# Tuning a nanobody against a DUF2188 protein

The target is a DUF2188 domain-containing protein from Phenylobacterium, and the sequence here may be a single domain of it. The binding site consists mostly of beta strands, with a few loop residues, and mixes hydrophobic side chains with charged ones.

Target sequence: MSDSLPTSERSARYQLAFLTDEWEWEADLVAPGPDQARAAARQALLDLVRKEKPALACVTLLEGAVKVGVWDWVQEQAVWTPL

Starting nanobody: EVQLVESGGGLVQPGRSLTLSCAASGFTVGDSYGGWYRQAPGKQRELVAAISRPQIIYADSVKGRFTISRDNAKNSIYLQMNSLRPEDTALYYCAAYLFLLTKQYWGQGTQVTVSS

Predicted starting complex, target first:
């Protein structure tokens, strides 16, 4: 995923808002569209959980001011809730 | 204005029960990841229980003894604490992560002391 440059199609800007039981933060995300952004947000949750092993974790996906949805870590599975 | 106000703390004997309440204003608790944290003297704040749409989480040390719940009509989050032990002594904070604001808010805390 890190080595492939996107196609000539337009990319959109998204934001990821992270929450754990210890801290919160935000990061930028650029993706070709909403399906890819949702998938990238899921991967960001998986990476967070693998590295930090938090008691609680979720990643909120935003497109501009719009809250698209949330990935939650539930019993070793990522679960999507649209907003 | 977002506000969280805890109540229900106190001094109790081991084995007894308490119910903590967290009244929320400025947002709807159903649109948040609500939770209870605690901090004992000289220790880091730790998650006790959290409640969101898909799940309820408990710290291992409280499973089977504590129950978190949410009452949307009263816009409140509760923590029922049974079989209290001295090691449950701490300042208990209500917290809510508001998905629409992507921000965590905290109450000022309520003291629970479990002592013979």

All structures and outcomes here are computed rather than measured, so read every effect on binding as a prediction. Numbering runs sequentially along each chain, without an antibody scheme, and mutations are always in the nanobody.

## Step 1: Positions 99 and 104

Do F to L at position 99 and Q to N at position 104 undermine what the starting design does well?

Result: Yes, predicted binding is far worse. In CDR3, F99 rests against target V70, and the backbone of Q104 hydrogen-bonds to target E24. The variant cannot be placed reliably, and this step cannot separate the two mutations.

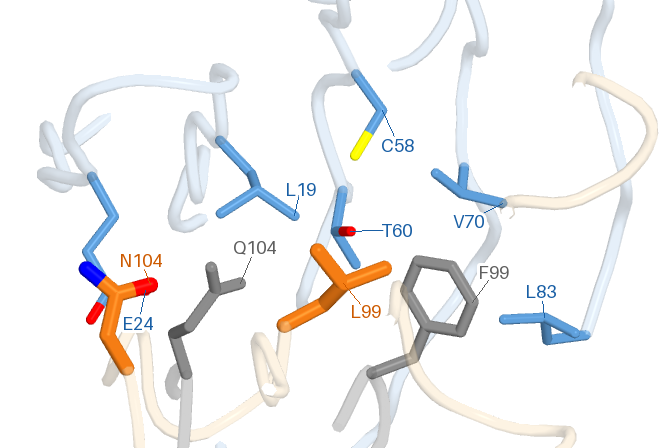
F to L at position 99 and Q to N at position 104, old side chains gray and new orange, with target residues including E24 and V70 in blue. Throughout, dashed lines are the polar contacts of just the one model drawn; the discussion ignores those that don't recur across predictions.

## Step 2: Position 99

Is the variant with F to W at position 99 predicted to be the better binder?

Result: No, it is predicted worse than the start. Tryptophan's larger ring system may not fit where F99 meets target V70, though there is no dependable pose to confirm this.

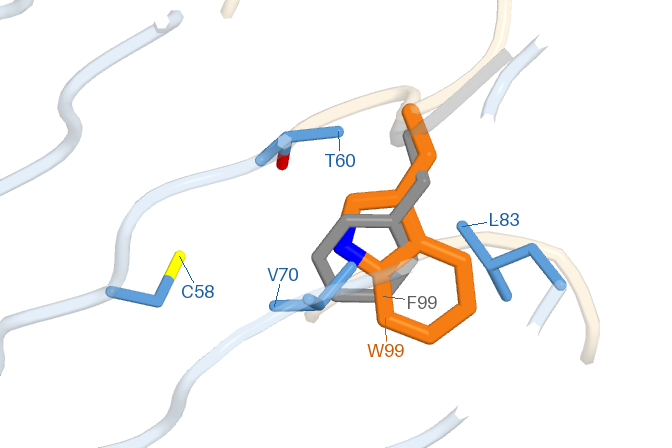
F to W at position 99, with target C58, T60, V70 and L83.

## Step 3: Positions 53 and 57

How does R to K at position 53, with I to V at position 57, rank against the start?

Result: Below it in predicted binding. In CDR2, R53 touches target T81 and I57 touches target L56. Both replacements are smaller and may lose that packing, but the variant's placement is uncertain.

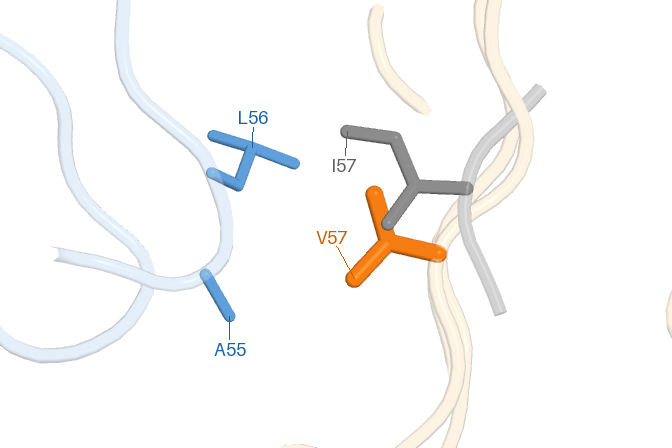
I to V at position 57, with target A55 and L56.

## Step 4: Positions 57 and 99

Do I to W at position 57 and F to L at position 99 improve or worsen binding?

Result: They worsen predicted binding. Hydrophobic contacts with target L56 and V70 are altered at once, and no trustworthy pose shows which change matters.

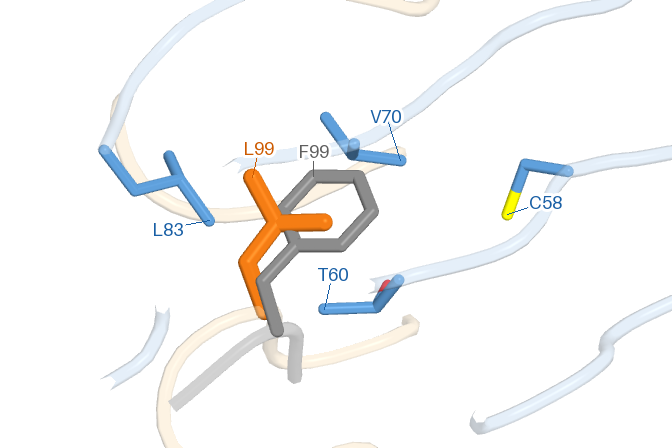
F to L at position 99, with target C58, T60, V70 and L83.

## Step 5: Position 97

Does Y to M at position 97 undermine the starting design?

Result: Yes, predicted binding is far worse. Y97 in CDR3 lies against target L19. Flexible methionine may be a poor substitute for that broad, rigid ring, although its own contacts cannot be established.

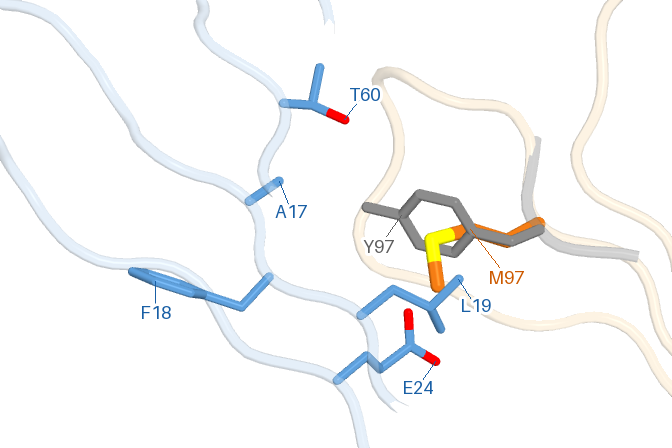
Y to M at position 97, laid onto the earlier design's pose, with target A17, L19 and T60.

## Step 6: Position 104

Is the variant with Q to R at position 104 predicted to be the better binder?

Result: Yes, it is predicted better and becomes the best design so far. R104 keeps the backbone hydrogen bond to target E24 and adds hydrogen bonds to the backbone of target T20 and W23. Arginine's long side chain ends in a fan of hydrogen-bond donors, which likely suits this acidic turn.

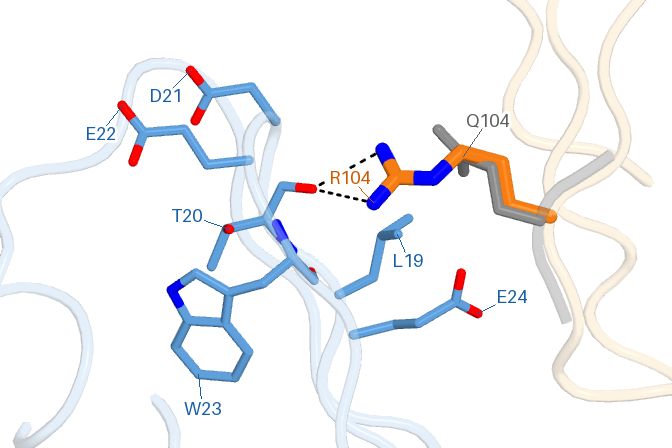
Q to R at position 104, with target T20, W23 and E24.

## Step 7: Positions 57 and 102

Where does I to E at position 57, with T to I at position 102, rank against the R104 design?

Result: Far below it in predicted binding. Glutamate puts a charge where I57 meets hydrophobic target L56. In CDR3, T102 touches target A17 and L62 and hydrogen-bonds to E26, and isoleucine lacks its hydroxyl. Either change could hurt, and the variant has no reliable pose.

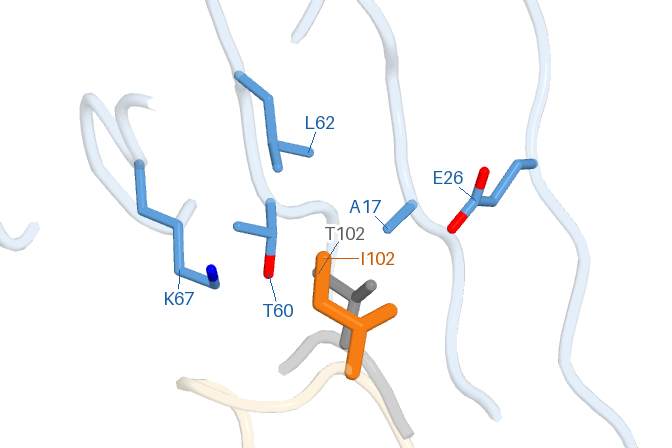
T to I at position 102, with target A17, E26 and L62.

## Step 8: Position 104

Does R to D at position 104 improve or worsen binding?

Result: It greatly worsens predicted binding. The new contacts are uncertain, but aspartate cannot donate arginine's hydrogen bonds, and target D21, E22 and E24 probably repel it.

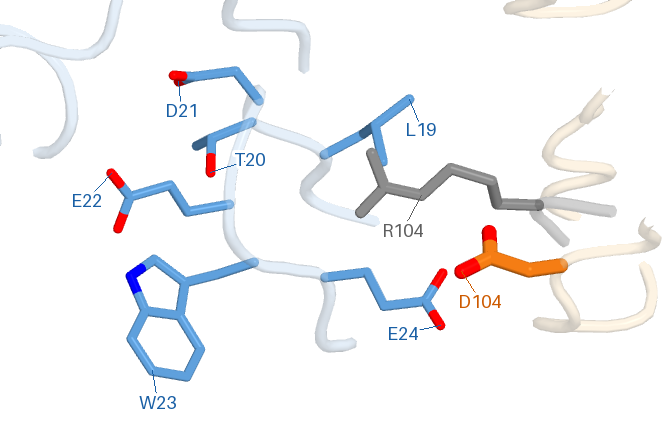
R to D at position 104, with target D21, E22 and E24.

## Step 9: Positions 100 and 101

Do L to Y at position 100 and L to I at position 101 undermine the best design so far?

Result: Yes, predicted binding is worse. In CDR3, Y100 still touches target K67 but loses the backbone hydrogen bond to it, while residue 101 only grazes the target in either form. R104 also loses its backbone bond to target E24. These losses may outweigh gains elsewhere, such as a hydrogen bond from Y33 in CDR1 to target D72.

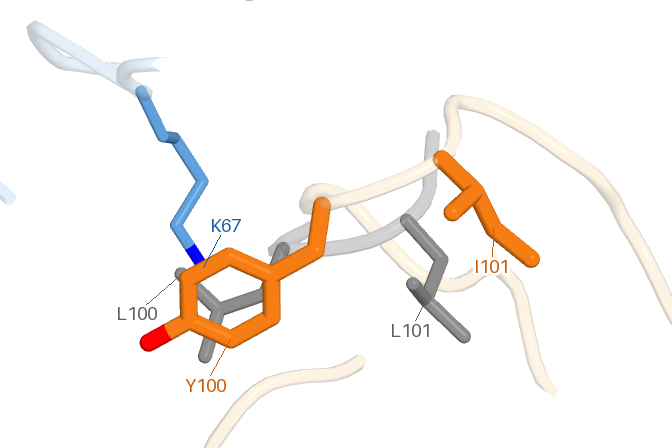
L to Y at position 100 and L to I at position 101, with target K67.

## Step 10: Position 104

Is the variant with R to K at position 104 predicted to be the better binder?

Result: No, it is predicted far worse, and it has no settled pose. Lysine is also positive, so charge alone seems insufficient. The likely difference is arginine's flat guanidinium group, which can bridge the backbone of target T20 and W23.

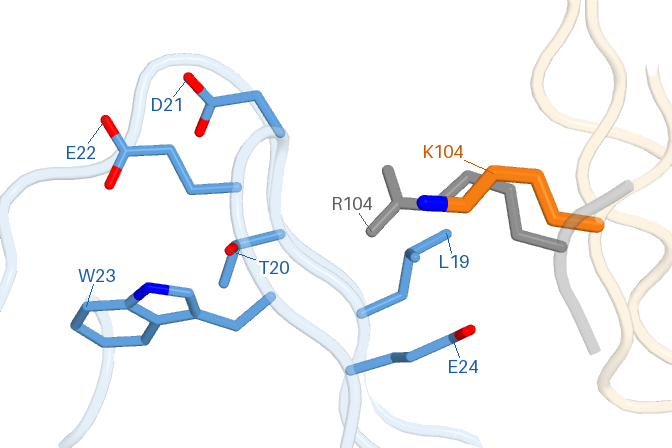
R to K at position 104, with target T20, W23 and E24.

## Step 11: Position 99

How does F to L at position 99, on its own, rank against the best design so far?

Result: About level in predicted binding, so F99 stays. Leucine keeps the contact with target V70 and gives up L83, while T102 picks up target T60. This tolerance points toward the accompanying mutations as the trouble in steps 1 and 4, although those variants lacked R104.

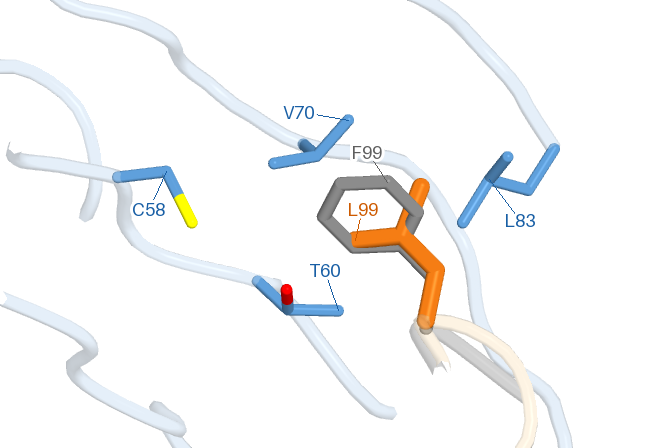
F to L at position 99, with target T60, V70 and L83.

## Step 12: Position 54

Does P to L at position 54 improve or worsen binding?

Result: It improves predicted binding, and L54 is carried forward with R104. In CDR2, proline touches target D72 and V74. Leucine keeps both and reaches V79, so fuller coverage of these hydrophobic valines probably explains the gain.

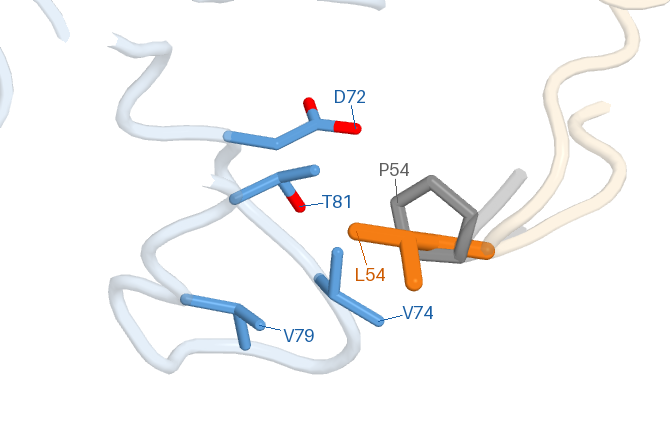
P to L at position 54, with target D72, V74 and V79.

## Step 13: Positions 54 and 99

Do L to Q at position 54 and F to R at position 99 undermine the best design so far?

Result: Yes, predicted binding is far worse. Q54 loses target V79, and R99 loses target L83 while forming a salt bridge with D72. The new charge pair apparently cannot make up for placing polar groups against hydrophobic surface.

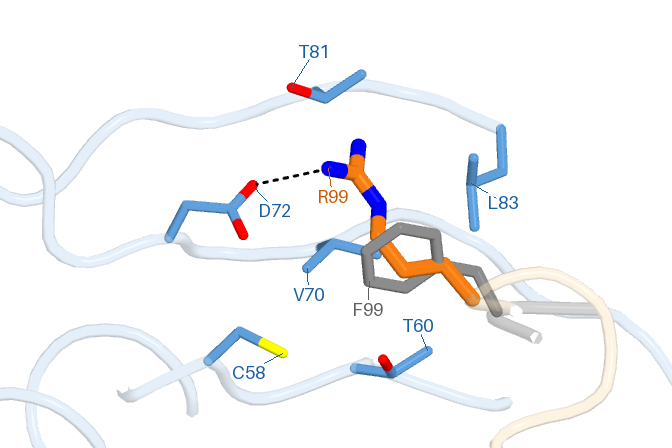
F to R at position 99, with target V70, D72 and L83.

## Step 14: Position 99

Is the variant with F to I at position 99 predicted to be the better binder?

Result: No, it is predicted worse. Isoleucine keeps target L83 but loses V70, and L54 slips off target V79. Leucine at 99 holds V70 and keeps pace, which suggests that shape matters here as well as hydrophobicity.

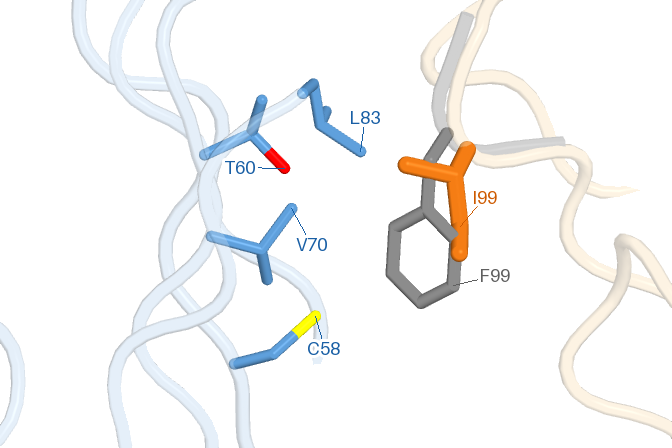
F to I at position 99, with target V70 and L83.

## Step 15: Position 54

Where does L to E at position 54 rank against the best design so far?

Result: Far below it in predicted binding. Glutamate loses target V79 and only brushes D72, V74 and T81. Its negative charge is probably unwelcome beside both the valines and D72.

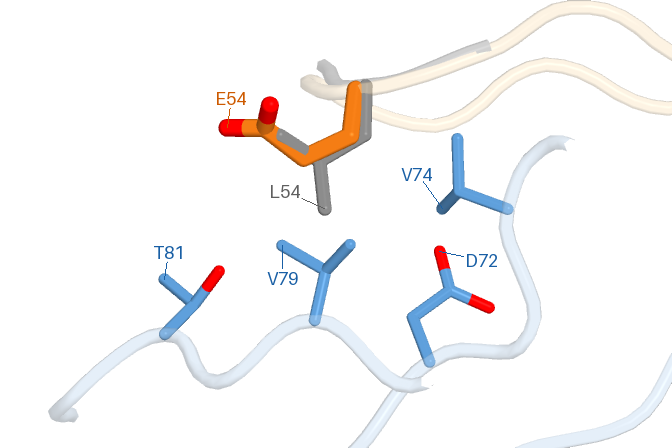
L to E at position 54, with target D72, V74, V79 and T81.

## Step 16: Positions 30 and 98

Do G to D at position 30 and L to P at position 98 improve or worsen binding?

Result: They improve predicted binding, and both are kept. Neither position, in CDR1 and CDR3 respectively, touches the target consistently before or after. Elsewhere, Y33 gains contact with target C58 and a hydrogen bond to D72, while T102 loses its bond to target E26. Proline might stiffen CDR3, but the contacts do not explain the gain, and neither mutation can be credited alone.

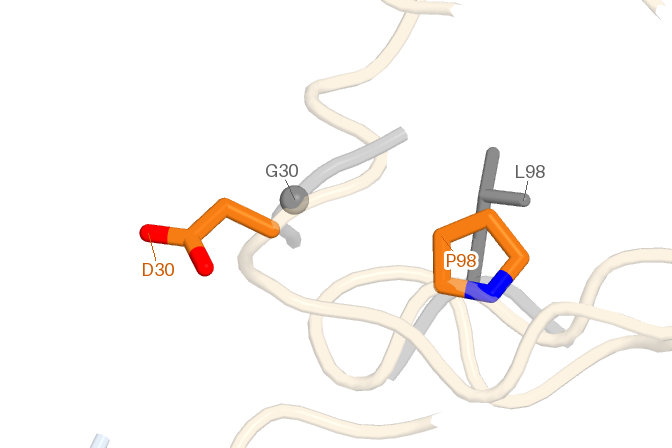
G to D at position 30 and L to P at position 98, with no target residue close enough to draw.

## What this target wants

The best design overall carries D30, L54, P98 and R104. It is predicted to bind far better than the start, with a confidently modelled interface.

Final nanobody: EVQLVESGGGLVQPGRSLTLSCAASGFTVDDSYGGWYRQAPGKQRELVAAISRLQIIYADSVKGRFTISRDNAKNSIYLQMNSLRPEDTALYYCAAYPFLLTKRYWGQGTQVTVSS

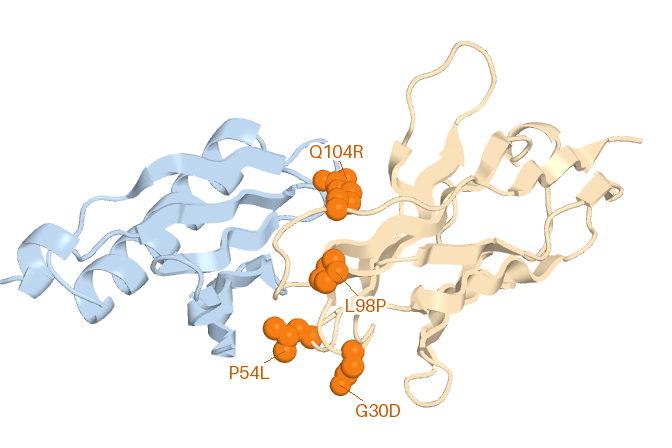
The final complex, target pale blue and nanobody pale orange, with side chains that differ from the start as orange spheres.

The predictions favor arginine at nanobody position 104, where it finally hydrogen-bonds to the backbone of target T20, D21 and W23 and forms a salt bridge with E24. They also favor well-fitted hydrophobic contacts: leucine at 54 against target V74 and V79, tyrosine at 97 against target L19, and phenylalanine or leucine at 99 against target V70.

Nanobody I57, L100 and T102 look worth keeping, and D30 and P98 worth including, though all were changed only in pairs. Y33, Y37 and Q55 supply further hydrogen bonds but remain untested.

The predictions argue against lysine or aspartate at 104, glutamate at 54, methionine at 97, and tryptophan or isoleucine at 99. On this surface, a side chain appears to need a matching shape as well as suitable charge or hydrophobicity.